Interviewer: The target is an ImmA/IrrE family metallo-endopeptidase from Sporolactobacillus.

Target sequence: MSSRIDQIVAAHIKRFKTNDPFKIAAANNIMVKFWTFSNNEVFGIYRYERRNRFVFINRNLPISQQIFTCGHEVFHALYHTRMNTLFLSKNTLYPVGRFEREASEYSTKLLLYGISKNSDMTKESVCKEYGIPYEMQQYM

Starting nanobody, numbered sequentially along the chain: QVQLQESGGGLVQPGGSLRLSCAASGTITSDNSMGWYRQAPGKERELVASITASDYILYAESVEGRFTISRDNVKNTLYLQMNSLKPEDTAMYYCRDRSDTSWGQGTQVTVSS

This is the structural model for those sequences.
Amino acid sequence: MSSRIDQIVAAHIKRFKTNDPFKIAAANNIMVKFWTFSNNEVFGIYRYERRNRFVFINRNLPISQQIFTCGHEVFHALYHTRMNTLFLSKNTLYPVGRFEREASEYSTKLLLYGISKNSDMTKESVCKEYGIPYEMQQYM
Amino acid sequence: QVQLQESGGGLVQPGGSLRLSCAASGTITSDNSMGWYRQAPGKERELVASITASDYILYAESVEGRFTISRDNVKNTLYLQMNSLKPEDTAMYYCRDRSDTSWGQGTQVTVSS
């Protein structure tokens, strides 16, 4: 029953001994930078330039959303390496493409890995605390 | 499993400083992100400072430039230096490993003239 994304998350936890996407980025020579975007609809950007993998995170986001965005963009760096991607706010009325969904699913499952099962928090409040888009509740 | 004990809160005047400490009980937490959260009465808990396992330090906009998170590797203790305190910083402050959902008792910070 494990999805491809479940298997990747489990492998990363085993290999890197962490669910911290910033540590995973560092271990893979992915350059993480914080950037001021003209609006807060942009969460982050992944760029592949001259054989370097860059992750740019919107510095104006709440901390939890910055961390989520890091995991999202790290997945692009590792599994969509040659793509340049733009991660936008979930306020769009249109479905996101498969590549954006996979990146968000990865970040969701990574950040929630090993979370205590006796939590009193609802799925919605967990998403708010961890900066997870609400539509990712289906993967929780 | 891991118990974290917050200390260092108190009553201060606006513009004052406090240093909060977070000591881990018998467990090393250096492999995961750690954070300081605060909760004012009637408000939701918010993450105000985080130190990640890879040396990134993140601050909420409302505290950036005034608060400094740090860690003492020998004592395995997390600190929050709070300078230029404002009344809106009044809250119960908690430290936590971000992969853990349990909370300690916290330490009260009250900024009042």

Designer: Every structure and binding effect here is predicted by computation, not measured.

Interviewer: Is N32→S/Y56→I predicted to hurt binding?

Designer: No, it should help, and this mutant becomes the running best. In CDR1, N32 only grazes target T18 and N19, and serine makes no lasting contact. In CDR2, isoleucine keeps the tyrosine's contacts with target F22 and F34 but loses its hydrogen bond to the backbone of target V32. A compact hydrophobic group may suffice beside those rings, though neither swap can take sole credit.

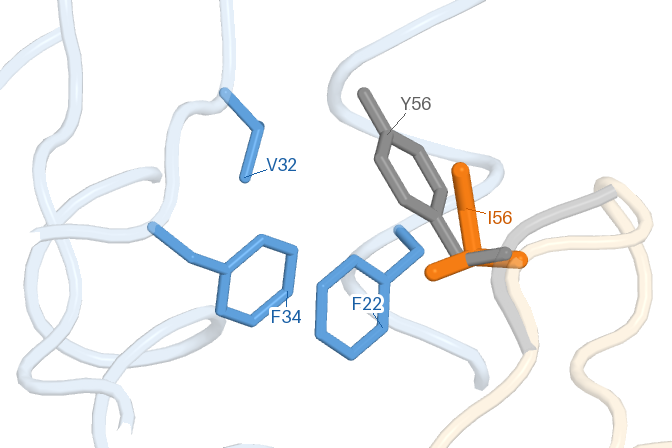
Y56→I beside target F22, V32 and F34, with the old side chain gray, the new one orange and target residues blue. Here and below, any dashes link polar atoms that lie close in one sampled model; the description keeps to bonds found in a majority of the models.

Interviewer: Would S54→H/R98→T be a gain or a loss?

Designer: A large predicted loss, with no reliable placement on the target. Beforehand, S54 in CDR2 rests against target K23, while R98 in CDR3 lies against target I67 and makes a backbone hydrogen bond with target Y130. Histidine could crowd the first site, or threonine could be too short for the second.

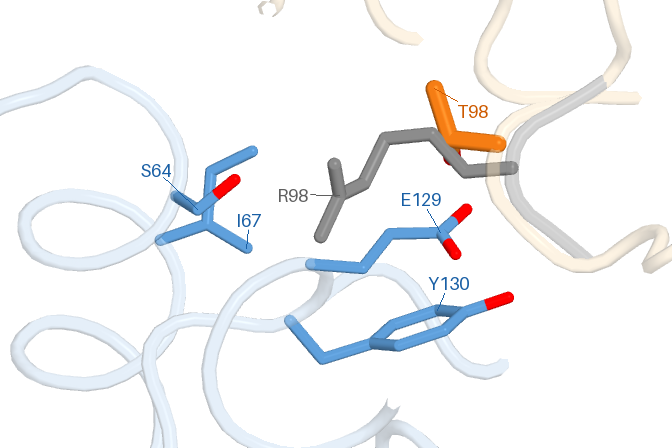
R98→T laid onto the earlier design's pose, near target S64, I67, E129 and Y130.

Interviewer: Is the binder improved by S50→N?

Designer: It appears so, with a large predicted gain that makes it the running best. Both serine and asparagine at this CDR2 position merely brush target I63 and I67, so the contacts don't explain the improvement.

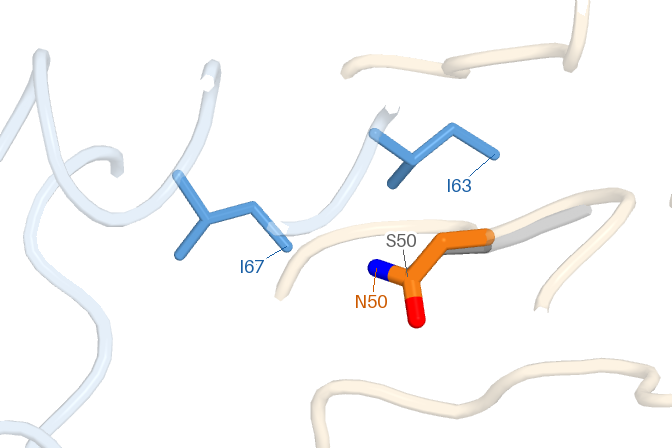
S50→N near target I63 and I67.

Interviewer: Estimate whether S33→F/Y59→R improves, impairs or maintains binding.

Designer: It likely impairs it severely. S33 in CDR1 is only lightly in contact with target D20, whereas phenylalanine presses against D20 and target I67. Position 59 in CDR2 skims target I63 either way. Covering a charged carboxylate with a nonpolar ring could be costly, but the arginine may contribute too.

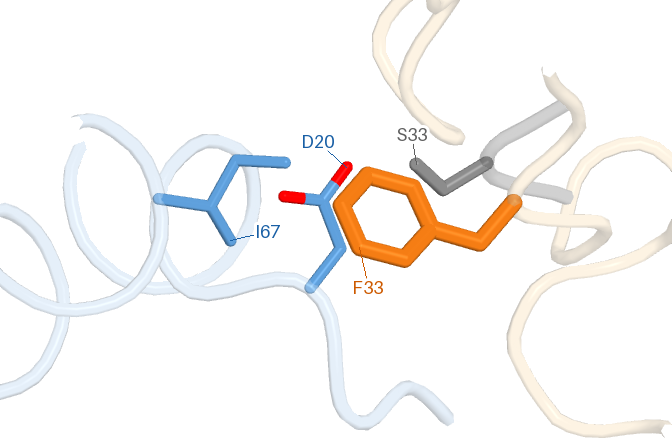
S33→F beside target D20 and I67.

Interviewer: Should I prioritize T101→P when choosing binders to make?

Designer: There's no particular reason to, as predicted binding hardly changes. T101 in CDR3 sits against target I115 and M121, while proline just grazes I115. The binder's R96 gains a hydrogen bond to target Y130, which may compensate. The threonine is retained.

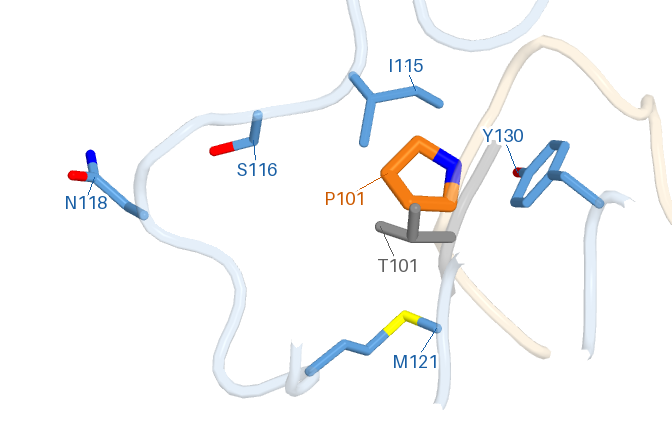
T101→P near target I115, M121 and Y130.

Interviewer: Does S54→V strengthen binding?

Designer: No, it's expected to stay about the same, so the serine remains. Valine keeps the contact with target K23 and adds target F22. Elsewhere in the binder, R96 gains a hydrogen bond to target Y130 and T101 loses touch with target M121. A small hydrophobic group seems to fit without any net benefit.

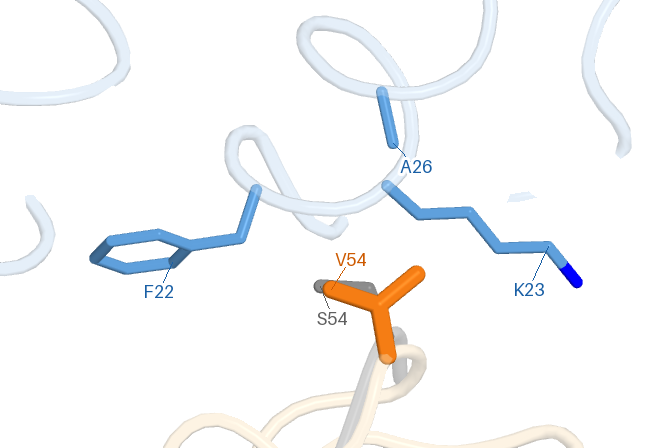
S54→V beside target F22, K23 and A26.

Interviewer: Does D31→I/T101→P hurt binding?

Designer: Yes, the prediction is weaker binding. D31 in CDR1 forms a salt bridge with target K23, which isoleucine trades for backbone hydrogen bonds with target T18 and N19. Proline here keeps the contacts with target I115 and M121. The binder's S32 gains a hydrogen bond to target N19 and its N50 settles against target I63, but its I56 leaves target F34. Since proline alone is neutral, losing the charge pair is the likelier cause.

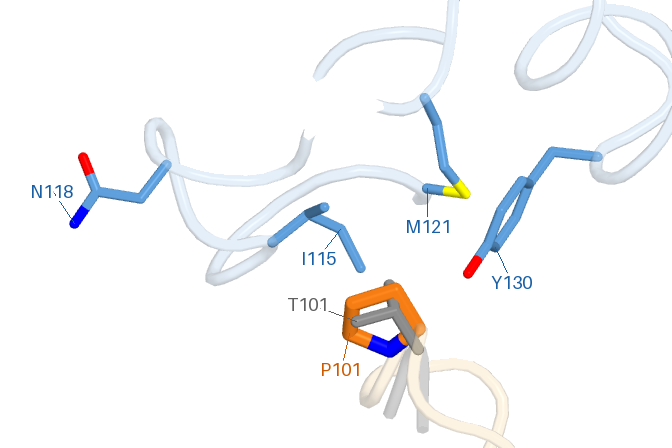
T101→P near target I115, N118, M121 and Y130.

Interviewer: Would N50→S/T52→S be a gain or a loss?

Designer: A loss, as modelled. Position 50 still only brushes target I63 and I67, position 52 in CDR2 still meets target F22, and the binder's L58 adds contact with target Q66. Undoing the helpful asparagine swap probably accounts for the drop, leaving the value of threonine's methyl group uncertain.

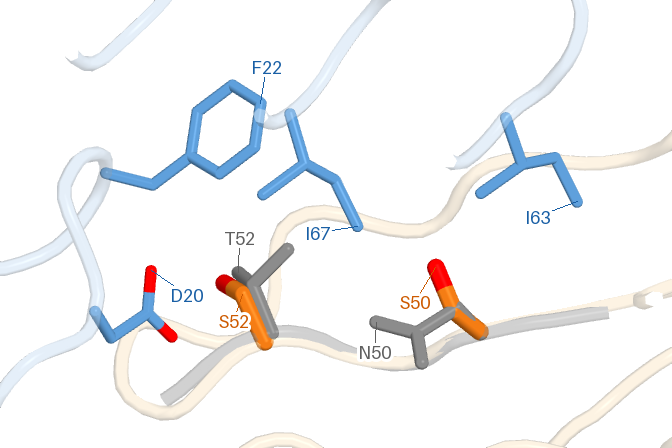
N50→S/T52→S near target D20, F22, I63 and I67.

Interviewer: Is the binder improved by N50→Y?

Designer: It appears not; predicted binding worsens sharply. Tyrosine lies firmly against target I63 and I67, which asparagine hardly reaches. The binder's S33 gains a hydrogen bond to target D20, but its R98 loses contact with I67. The ring may displace a more useful neighbor, so filling a gap isn't automatically helpful.

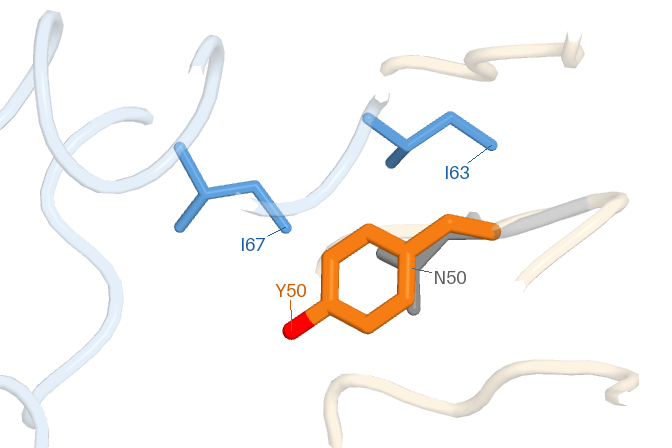
N50→Y beside target I63 and I67.

Interviewer: Does S30→R improve, impair or maintain binding?

Designer: It likely maintains it, and the running best stands. Serine and arginine at this CDR1 position both just skim target K23. The new positive charge is probably free to point away from that lysine and into water.

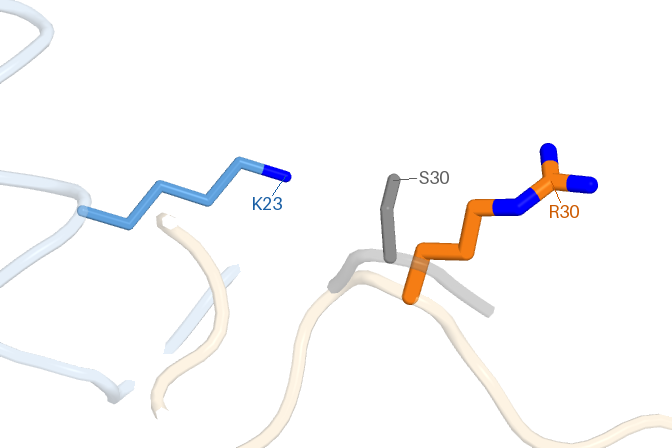
S30→R near target K23.

Interviewer: Should I prioritize T52→I/T101→Q?

Designer: No, deprioritize it; predicted binding falls steeply and the complex has no dependable arrangement. In the running best, T52 contacts target F22 and T101 contacts target I115 and M121. Both replacements are larger, and isoleucine also removes a hydroxyl. Crowding is plausible, but I can't assign it to either site.

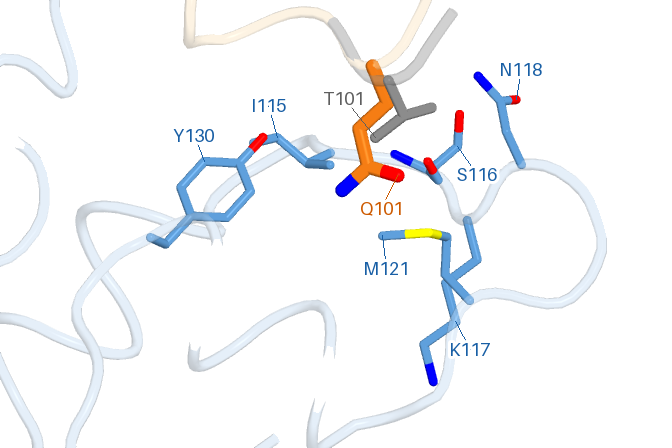
T101→Q near target I115, N118, M121 and Y130.

Interviewer: Does N50→W/R98→L strengthen binding?

Designer: No, it's predicted to get much weaker, with no convincing docked position. N50 normally lies lightly by target I63 and I67. R98 hydrogen-bonds to target S64 and rests on target I67 and Y130, with a backbone hydrogen bond to Y130 as well. Tyrosine's result at 50 makes the bulkier tryptophan suspect, though leucine may also cover the second site poorly.

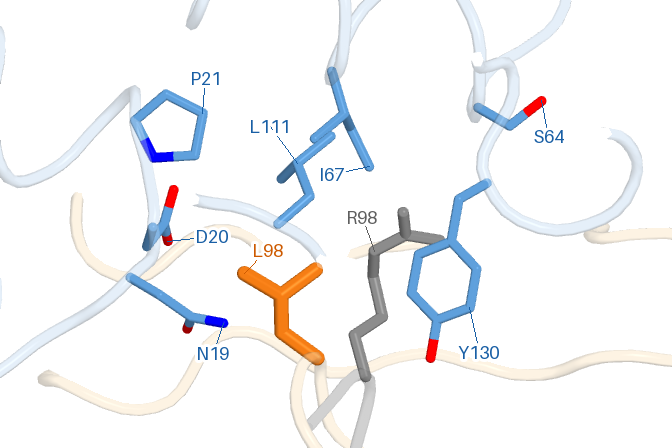
R98→L near target S64, I67 and Y130.

Interviewer: Does S30→D hurt binding?

Designer: No, computed binding is essentially unchanged, and the serine stays. Aspartate might seem a natural partner for target K23, but it makes no persistent contact where serine has a faint one. With both charges tolerated, this position looks peripheral.

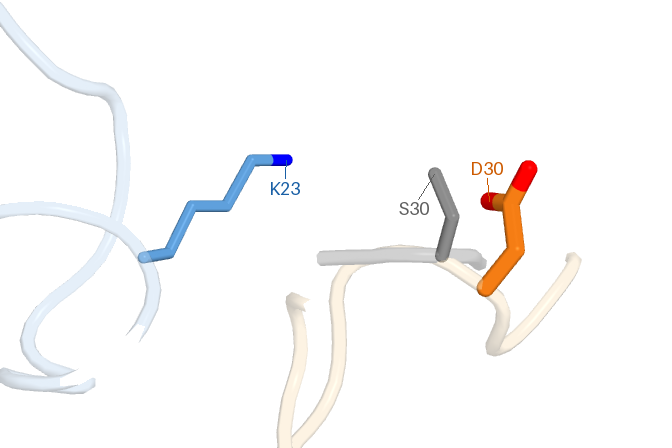
S30→D near target K23.

Interviewer: Would R96→W/R98→A be a gain or a loss?

Designer: A heavy predicted loss, and how the binder would sit is unclear. Tryptophan can't reproduce the salt bridge between R96 in CDR3 and target E129. Alanine removes most of the side chain with which R98 reaches target S64, I67 and Y130. Either change could unseat the loop.

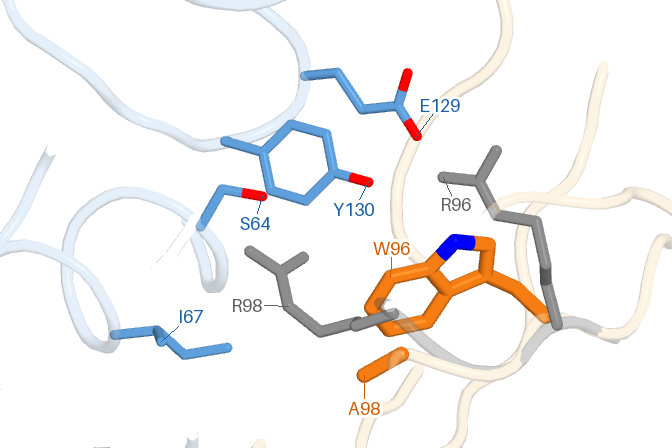
R96→W/R98→A laid onto the earlier design's pose, near target S64, I67, E129 and Y130.

Interviewer: Is the binder improved by D31→G/R96→Y?

Designer: It appears not; binding is expected to worsen greatly, and no trustworthy complex emerges. These swaps remove the charges that pair D31 with target K23 and R96 with target E129. That suggests the salt bridges matter, without showing which matters more, and glycine might also loosen CDR1.

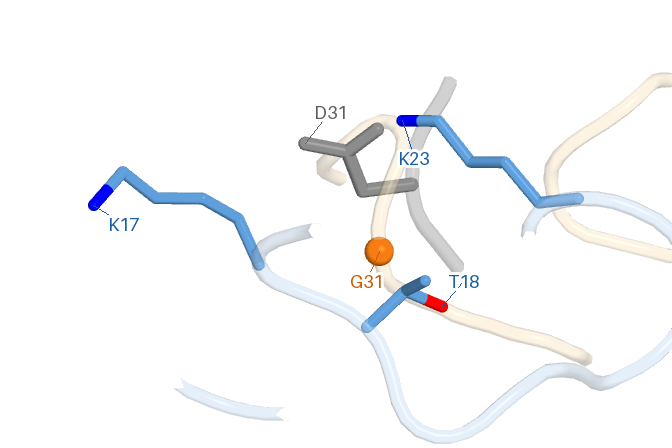
D31→G near target K17, T18 and K23.

Interviewer: What's your estimate for A53→S/I56→L: improved, impaired or maintained?

Designer: Likely much impaired. A53 in CDR2 nestles against target D20 and K23 and makes a backbone hydrogen bond with D20. Serine has only glancing contact with those two and target T18. Leucine at 56 keeps target F22 but loses target F34. Both swaps look conservative, yet both sites loosen, which suggests that exact shape matters here.

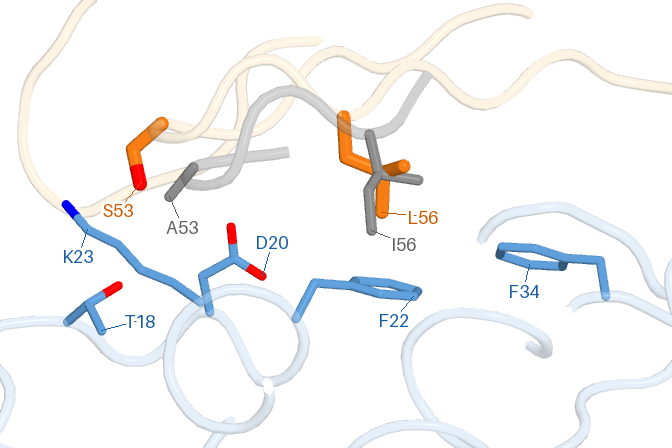
A53→S/I56→L near target T18, D20, F22, K23 and F34.

Interviewer: Should I prioritize I57→K/R98→Y?

Designer: Yes, predicted binding rises, and this mutant becomes the running best. Position 57 in CDR2 has no sustained target contact before or after. Tyrosine at 98 gives up the hydrogen bond to target S64 but keeps the contacts with target I67 and Y130, including the backbone hydrogen bond. The binder's D100 adds its own backbone hydrogen bond with Y130. A broad ring may suit this largely hydrophobic patch, and a positive charge seems unnecessary there, although the lysine could share the credit.

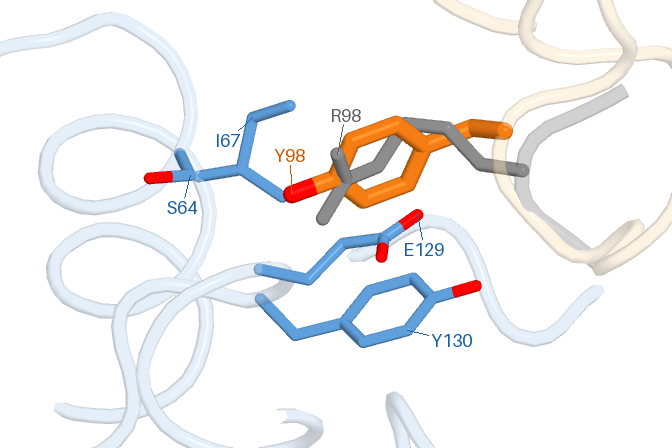
R98→Y near target S64, I67, E129 and Y130.

Interviewer: Does A53→V strengthen binding?

Designer: No, predicted binding becomes far weaker, and the binder can't be placed with any certainty. Alanine fits closely against target D20 and K23 while its backbone bonds with D20. Valine's two extra methyl groups probably leave too little room for that close approach.

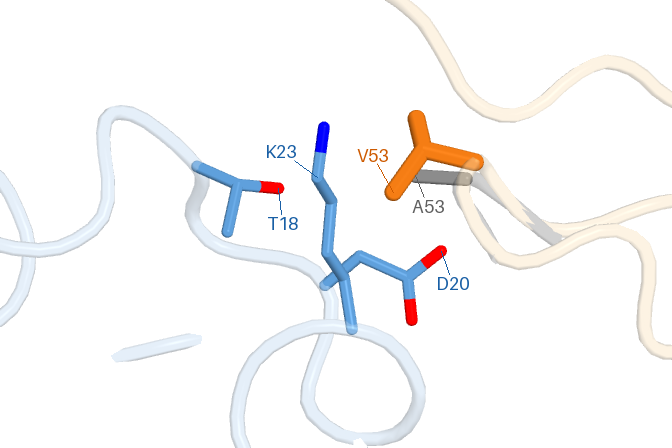
A53→V laid onto the earlier design's pose, near target T18, D20 and K23.

Interviewer: Which design comes out best overall?

Designer: The one carrying N32→S/S50→N/Y56→I/I57→K/R98→Y. It's predicted to bind far better than the start, and its interface is modelled with confidence.

Its sequence is: QVQLQESGGGLVQPGGSLRLSCAASGTITSDSSMGWYRQAPGKERELVANITASDIKLYAESVEGRFTISRDNVKNTLYLQMNSLKPEDTAMYYCRDYSDTSWGQGTQVTVSS

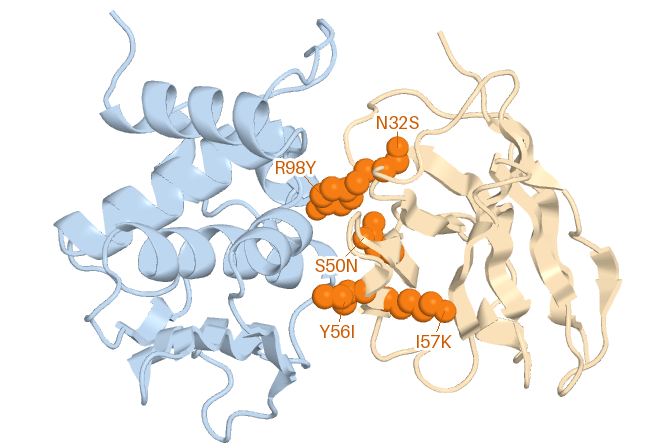
The whole final complex, with the target pale blue, the binder pale orange and side chains that differ from the start as orange spheres.

Interviewer: What does this target want from a binder?

Designer: The predictions favor a closely fitted hydrophobic center. The binder's I56 and L58 cover target F22 and F34, with T52 also meeting F22. L58 extends to target I63 and I67, and framework L47 adds contact with I63. Tyrosine at binder position 98 spans target I67 and Y130, supported by backbone hydrogen bonds from Y98 and D100 to Y130, while the binder's S99 hydrogen-bonds to target N19.

Around that center they favor complementary charges: binder D31 with target K23, and binder R96 with target E129. The binder's E44 and E64 also pair with target K128 and R59, though no mutant tests them.

Two modest side chains stand out on the binder. Alanine suits the tight spot at 53, and asparagine beats both serine and tyrosine at 50 despite its slight contact. Position 30 tolerates either charge, 54 accepts valine and 101 accepts proline, all without predicted gain.

The predictions argue most directly against a large ring at 50 and valine at 53. Evidence from paired swaps also cautions against a ring at 33, shorter side chains at 98 and removing the charges at 31 or 96.